Engineer: The target is a flavodoxin domain-containing protein from Oscillospiraceae: MTNIAVVYCSRYGSTKQYAQWLAEDLGADLYDVRRVYKEKLETYDTIVFGGGLYYGVIKGLSRLKRNYASIRESNLVVFAVGLTPPENKKLLDNVAQGNLSPAMRKKAGFFYLVGSTDYDKLGPFHKLFMKKYRGQEPAPLSRESLAPIEECVRSFEQEGPKEA

The starting design is an 89-residue minibinder: MSNKIEKELKELFKELLKGTAGFVAGMFEQYGIESAEEREDFMKKFLKNLADEATELDDDYSKEEIKKYYEENEEEILKMLEELLKEKE

Computed backbone of the complex, before any changes:
């Protein structure tokens, strides 16, 4: 049984919305990564972190990683919220490799969720990247897309910290 | 700039570059950027943009601190990105 914290970093409302739904579904405490101290995070058995993608970087994860020693015994789940279709497996592999340390990749669950934002508000390099997806209508955010994350978190409650 | 902050900014850029190398490689492929000259030009413009927007990714540091570190270390930062891109080939 477990204390669960959902920690988010959001520039676009999508990541916060997903984090709110997760916290509700999991009975977890919810934190903005900019407002939670490492001493508080140390008290949780499971940390679920979510951040929006920006140029392949998961926003806010660097702040969590600076305090990784404080949470290295916790189960860790990371989700990224991005604007590209989830079928782009190479992009997702690059995101995991670039954002998660080797130790984190061995233990953490990694997931990707589709978010939405106004294309015209993207920075110039982001617009160039997204140009090939222009004209595709963004899907509404889907609470059901959280099921794999919730299943992963639930598996920790049954087994304790997961061995690979 | 203090030694502690400078060390932290070096680590911030290392982390940002690890995350962005795949994005940059994807852009080379998407737009057919193949020559060394074109790639270097793209990377310099991208890195300047990344430094300008880094507070969007991590706001523990001021824009002025990040910009100063970038301006003082442009060549080292470019070399870090180049090395990360070679690891992906």
């Amino acid at each position: 049984m477990t204390n669960i914290a959902v920690v988010y970093c959001s520039r676009y409302g999508s990541t916060k919305q997903y984090a709110q739904w997760l916290a509700e579904d999991l009975g977890a405490d919810l934190y903005d990564v900019r407002r939670v101290y490492k001493e508080k995070l140390e008290t949780y058995d499971t940390i679920v972190f979510g951040g929006g993608l920006y140029y392949g970087v998961i926003k806010g994860l660097s702040r969590l990683k600076r305090n990784y020693a404080s949470i290295r015994e916790s189960n860790l789940v990371v989700f990224a919220v991005g604007l590209t279709p989830p079928e782009n497996k190479k992009l997702l592999d690059n995101v995991a490799q670039g954002n998660l340390s080797p130790a984190m990749r061995k233990k953490a669950g990694f997931f990707y969720l589709v978010g939405s934002t106004d294309y015209d508000k993207l920075g110039p390099f982001h617009k160039l990247f997204m140009k090939k997806y222009r004209g595709q209508e963004p899907a509404p955010l889907s609470r059901e897309s959280l099921a794999p994350i919730e299943e992963c978190v639930r598996s920790f409650e049954q087994e304790g910290p997961k061995e690979a | 700039m203090s030694n502690k902050i400078e060390k932290e900014l070096k680590e911030l850029f290392k982390e940002l570059l690890k995350g962005t190398a795949g994005f940059v490689a994807g852009m080379f492929e998407q737009y057919g950027i193949e020559s060394a000259e074109e790639r270097e030009d793209f990377m310099k413009k991208f890195l300047k943009n990344l430094a300008d927007e880094a507070t969007e990714l991590d706001d523990d540091y001021s824009k002025e601190e990040i910009k100063k570190y970038y301006e003082e270390n442009e060549e080292e930062i470019l070399k870090m990105l180049e090395e990360l891109l070679k690891e992906k080939e």

What does the site look like?

Analyst: The binder's first two helices cover the target's Y54, Y55 and V57, on a loop, and its F125, L128 and F129, on a helix. An acidic binder loop meets target R63 and R66. Every structure and outcome here is a computational prediction, unconfirmed by experiment. Swaps are always in the binder, and each variant is compared with its parent, the best design so far.

Engineer: Say we put K18L+G19M into the binder. Gain, loss, or no real change?

Analyst: A predicted loss. In helix 1, M19 packs against target V57, G98 and N99, which glycine only grazes. But L18 gives up lysine's contact with target G98, and binder L16 comes off target V57. The helix may lie too close to accept extra bulk.

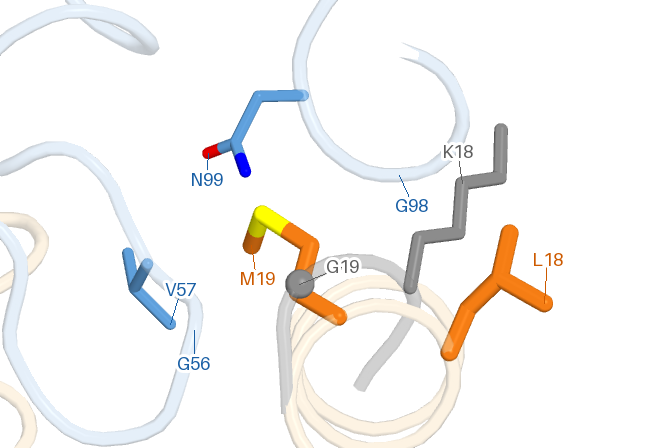
G19M and K18L beside target V57, G98 and N99, with old side chains gray, new ones orange and target residues blue. Dashes in these pictures mark polar contacts in a single prediction; the description keeps to bonds found in a majority of the models.

Engineer: Would T20L+E53L be a step backward?

Analyst: Yes, predicted binding worsens sharply. L20 keeps target Y55 and reaches V57, but L53, in helix 2, cannot make glutamate's hydrogen bonds to target Y54 and Y55. Binder N49 also loses its bond to that Y55, suggesting the tyrosine needs a polar partner.

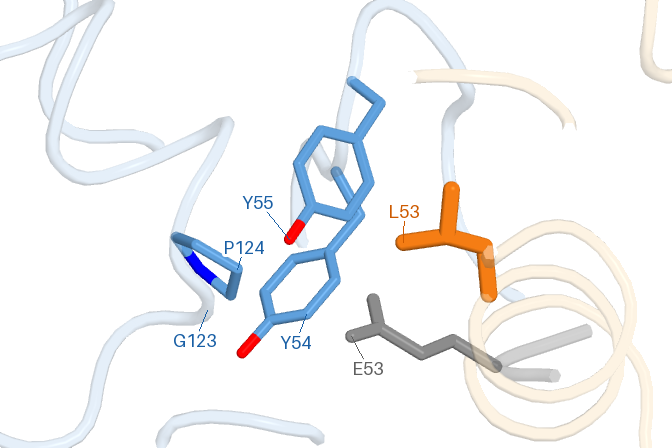
E53L with target Y54 and Y55.

Engineer: Characterise the binding outcome of L16F+G19L+E56N.

Analyst: Heavily impaired, by prediction. L19 rests on target V57, G98 and N99, while F16 loses leucine's hold on that valine. N56 trades a salt bridge with target R11 for a backbone hydrogen bond to target K59. Binder Q30 loses its hydrogen bonds too, so bulk may be displacing helix 1.

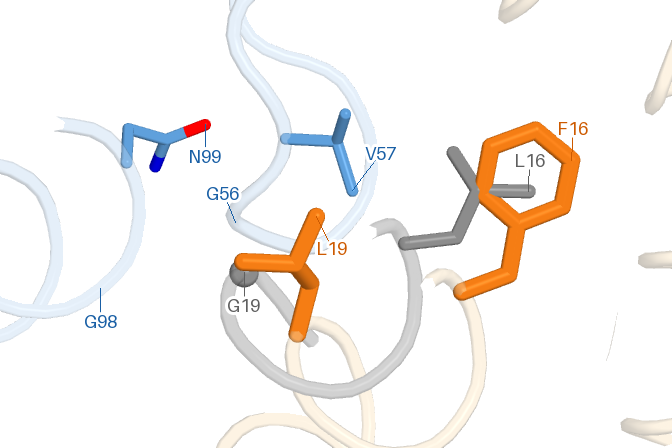
G19L and L16F near target V57, G98 and N99.

Engineer: I'm thinking about Y31H+N49L+L57F. Worth it?

Analyst: Not for binding; no real change is expected, so the parent stays. H31 still touches target L128 but drops the bond to its backbone. L49 gives up the hydrogen bond to target Y55 and adds packing on P124, while F57 extends its reach to target Y55. Binder E53 lets go of target Y54. New nonpolar contact may offset the lost bonds.

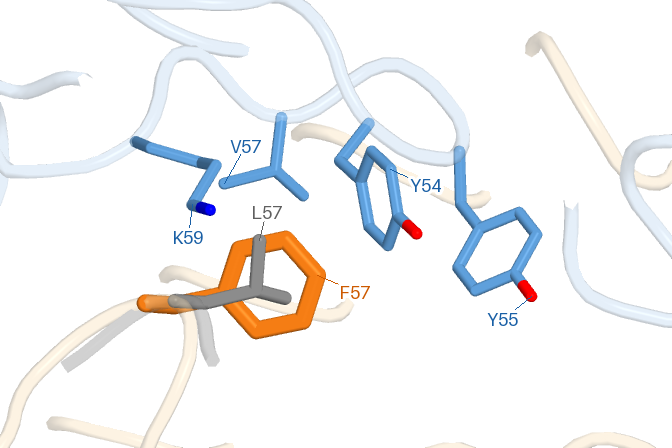
L57F among target Y54, Y55, V57 and K59.

Engineer: Does K18R+Y61N improve binding, or is it a liability?

Analyst: It's a serious predicted liability. In the parent, K18 touches target G98, and the binder's loop residue Y61 has no stable partner on the target. The variant cannot be placed reliably, so contacts don't explain the drop.

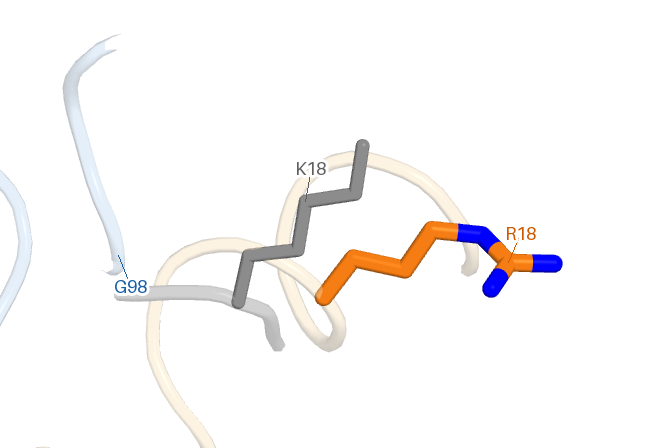
K18R next to target G98.

Engineer: Say we introduce G19I+T20L+K88T. Gain, loss, or no real change?

Analyst: A modelled loss. I19 settles against target V57, G98 and N99, and L20 stays on target Y55. T88, in helix 3, drops lysine's hydrogen bond to target N94, and salt bridges to target K65 and R11 disappear, though one forms with K59. Bulk at binder position 19 again accompanies a loss, without being isolated.

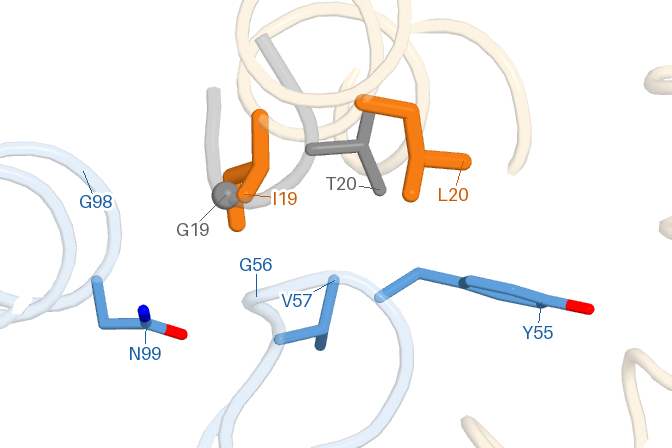
G19I and T20L with target Y55, V57, G98 and N99.

Engineer: Would L57I+D60S be a step backward?

Analyst: No, a predicted step forward, and this becomes the parent. At the end of helix 2, I57 keeps the packing on target Y54 and V57, leaves K59, and gains a backbone-to-backbone hydrogen bond with target G60. In the binder's loop, S60 replaces salt bridges to target R63 and R66 with hydrogen bonds. Binder E56 loses target R11. A closer backbone fit may outweigh the lost charge pairs, though neither swap can take sole credit.

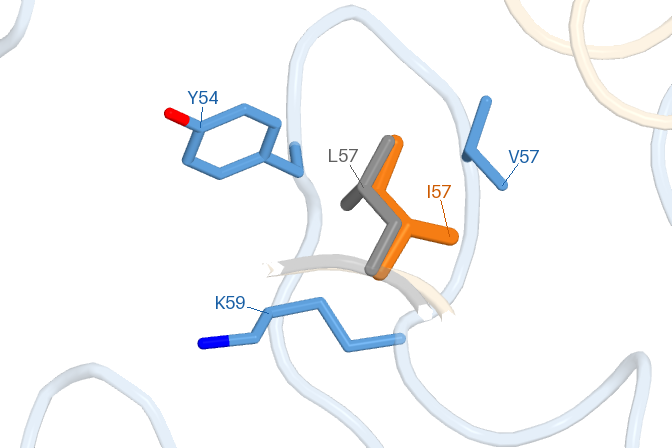
L57I against target Y54, V57 and K59.

Engineer: Characterise the outcome of L16Y+M27Y.

Analyst: Predicted binding is badly impaired. Y16 still meets target V57, but Y27 keeps only F129 of methionine's target partners, losing L128. Binder F23 shifts off target F125 toward L53 and G56, and binder Q30 loses its bond to target L128. The larger rings may unseat helix 1.

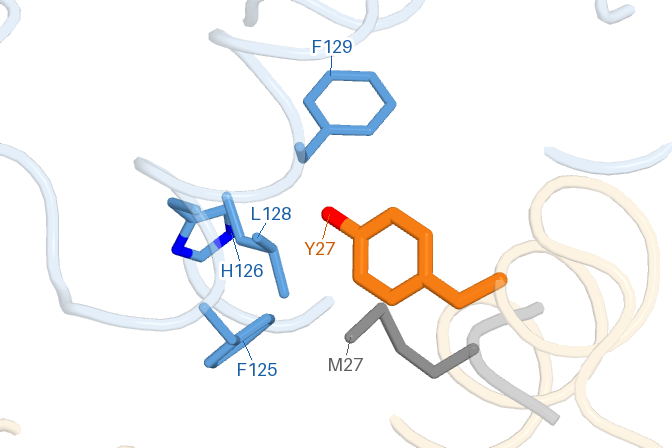
M27Y near target F125, L128 and F129.

Engineer: I'm considering Q30Y+F46I. Worth it?

Analyst: Probably not; binding is predicted to fall steeply. Binder Q30 hydrogen-bonds to the backbone of target L128 and F129 and lies against K132, whereas Y30 merely brushes that lysine. I46 retains phenylalanine's partners, target Y55 and F125. The missing amide is the likelier cause, although the smaller I46 could contribute.

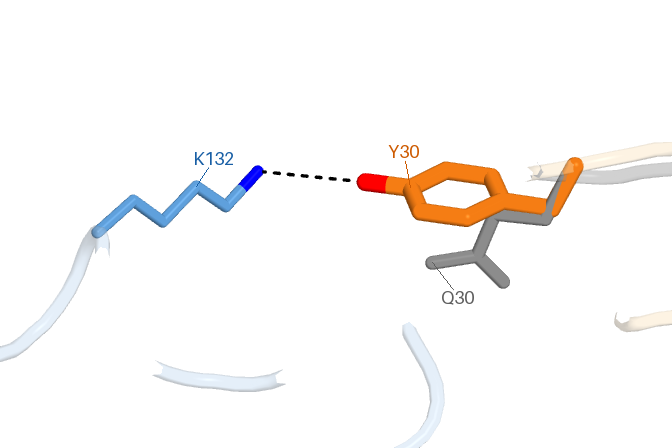
Q30Y beside target K132, with the old binder laid onto the new pose.

Engineer: Does K18R+F23Y improve binding, or is it a liability?

Analyst: It's predicted to be a liability. R18 touches target G98 as lysine does. Y23 keeps target Y55 and F129 but exchanges packing on F125 for a hydrogen bond to its backbone, and binder Q30 loses its bond to target F129. A hydroxyl may fit poorly in this aromatic cluster.

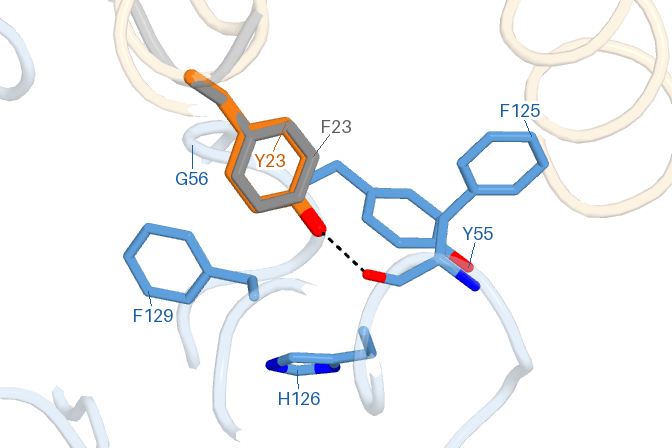
F23Y among target Y55, F125 and F129.

Engineer: Say we build in G22S+F23K+D58N. Gain, loss, or no real change?

Analyst: A large predicted loss, with no dependable placement to read contacts from. In the parent, G22 skims target N94, F23 sits among the target's aromatic rings, and D58 bonds to target S62 and pairs with R66. Burying a lysine among rings is plausibly costly, as is removing the aspartate's charge.

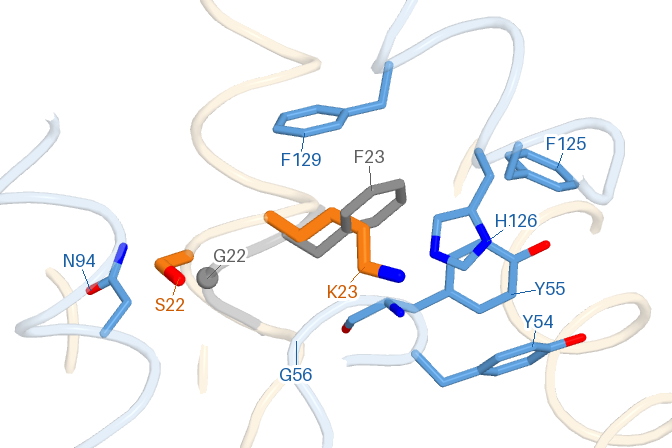
F23K and G22S near target Y55, N94, F125 and F129, with the variant laid onto the earlier design's pose.

Engineer: Would E15D+G26S+K45A be a step backward?

Analyst: No, the prediction is more like standing still, and the parent stays. D15 preserves the salt bridge to target K65, S26 picks up a glancing contact with target F129, and A45 grazes target F125 as lysine does. These look like tolerant edge positions.

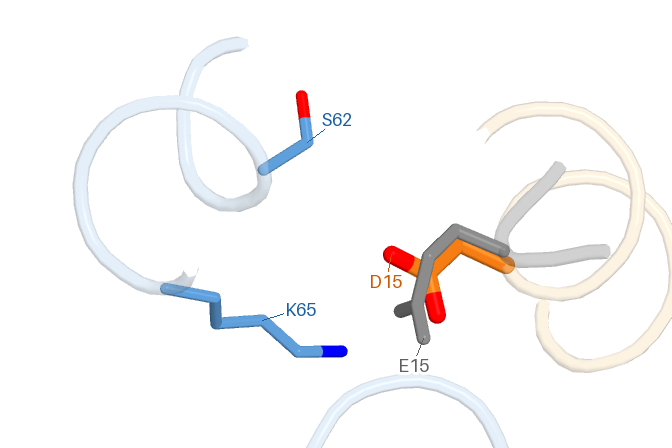
E15D with target S62 and K65.

Engineer: Characterise the outcome of M27F+S60D.

Analyst: Impaired binding is expected. D60 restores the salt bridges to target R63 and R66, and F27 keeps methionine's partners, target L128 and F129. Yet binder Q30 loses its bond to target L128, as it does alongside Y27. A ring may crowd that glutamine, but the reversal at position 60 could also matter.

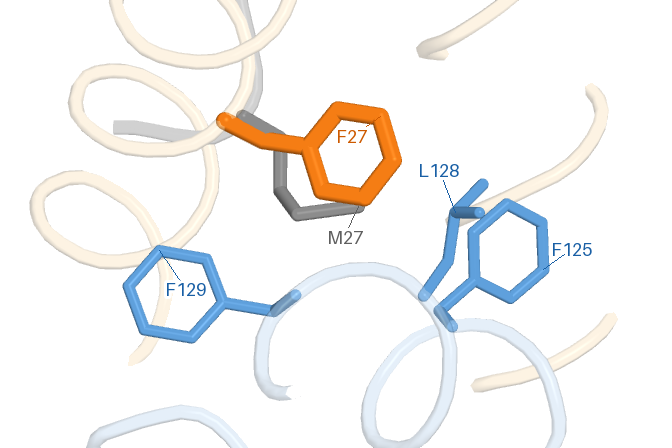
M27F against target F125, L128 and F129.

Engineer: What about L16P+E53Q? Worth it?

Analyst: Probably not; a steep fall in binding is predicted. P16 still touches target V57, but proline tends to disrupt helices. Q53 stays against target Y54 while losing the hydrogen bonds to it and to Y55, perhaps because an amide accepts them less strongly than a carboxylate. Either swap could be responsible.

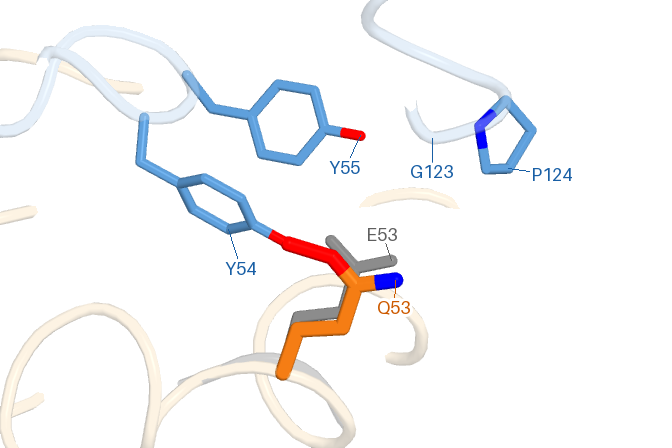
E53Q beside target Y54 and Y55.

Engineer: Does K18E+T20S+E38G improve binding, or is it a liability?

Analyst: It improves predicted binding and becomes the parent. E18 and S20 keep their predecessors' partners, target G98 and Y55 respectively, and binder position 38 has no lasting target contact either way. Binder G19 gains a backbone-to-backbone hydrogen bond with target G98, while binder E15 loses its salt bridge to target K65. The smaller serine may let helix 1 sit closer, but the swaps aren't separated.

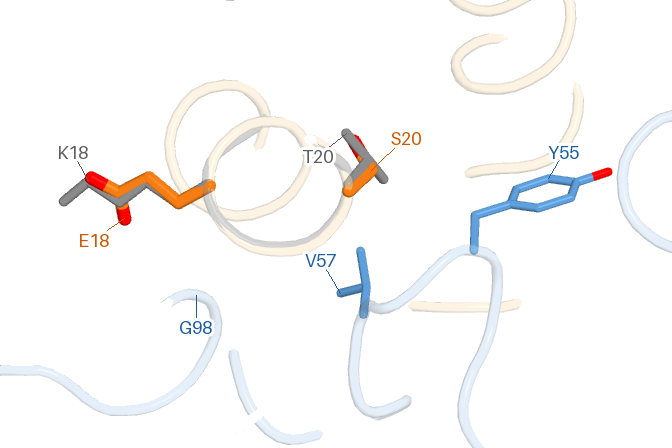
T20S and K18E with target Y55, V57 and G98.

Engineer: Say we add G26S+M27L. Gain, loss, or no real change?

Analyst: No real change is predicted, so the parent stays. L27 covers target L128 and F129 as methionine does, suggesting that a nonaromatic hydrophobic chain is enough. S26 adds faint contact with target L91 and F129. Binder D58 gains a salt bridge to target R63, while binder G19 loses its backbone bond.

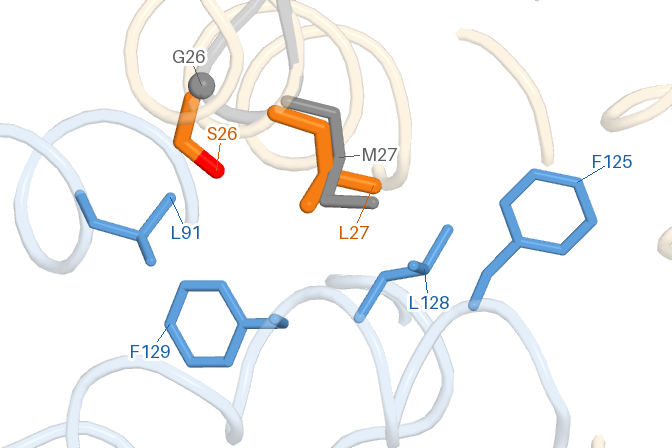
M27L and G26S near target L91, L128 and F129.

Engineer: Would Q30E+D59K be a step backward?

Analyst: Yes, modelled binding worsens greatly. E30 forms a salt bridge with target K132, but its side chain cannot donate glutamine's hydrogen bonds to the backbone of target L128 and F129. D59K removes a salt bridge to target R63 and most of the contact with target R34, placing a positive charge near arginines. Both swaps plausibly hurt.

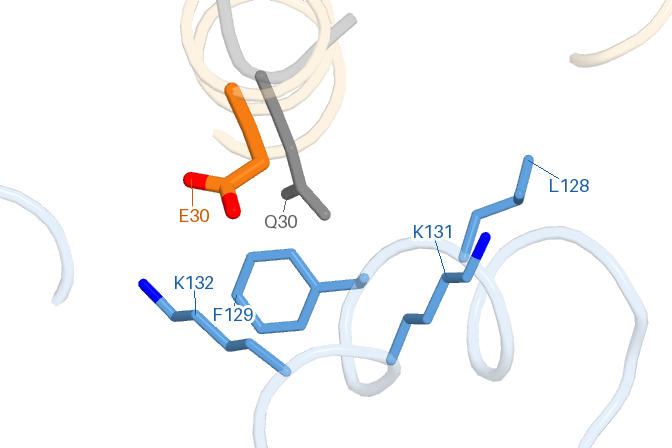
Q30E with target L128, F129 and K132.

Engineer: Which design comes out best overall?

Analyst: The one carrying K18E+T20S+E38G+L57I+D60S, which has a confidently modelled interface and is predicted to bind far better than the start: MSNKIEKELKELFKELLEGSAGFVAGMFEQYGIESAEGREDFMKKFLKNLADEATEIDDSYSKEEIKKYYEENEEEILKMLEELLKEKE

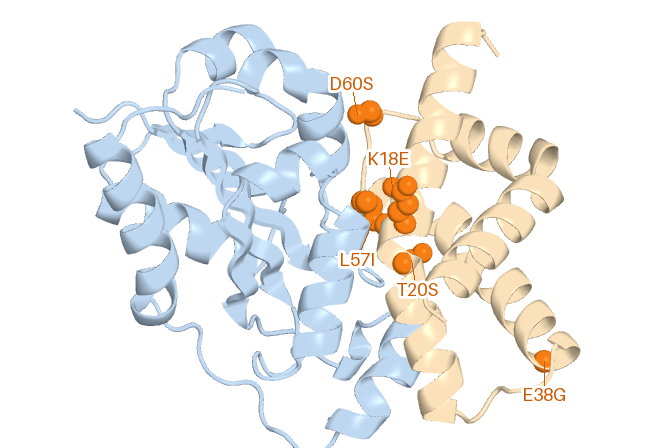
The whole final complex, with the target pale blue, the binder pale orange and side chains that differ from the start as orange spheres.

Engineer: So what does this target want from a binder?

Analyst: Because the swaps come in groups, each preference is an inference. The predictions favor a hydrophobic centre, with binder F23, F42 and F46 against the cluster formed by target Y55, F125 and F129, and methionine or leucine at binder position 27. Around it they favor specific polar partners: binder Q30 donating to the backbone of target L128 and F129, and binder E53 accepting from the target's tyrosines, especially Y55.

They also favor close backbone contact, with glycine at binder position 19, a small side chain at 20 and isoleucine at 57. Facing the target's arginines, the binder loop does well with acidic D58 and D59 beside a neutral S60. The predictions argue against bulk at binder positions 19 and 20, aromatic rings at 16 and 27, proline in helix 1, a hydroxyl or charge at 23, a positive charge at 59, and replacing Q30 or E53, even with their closest chemical relatives.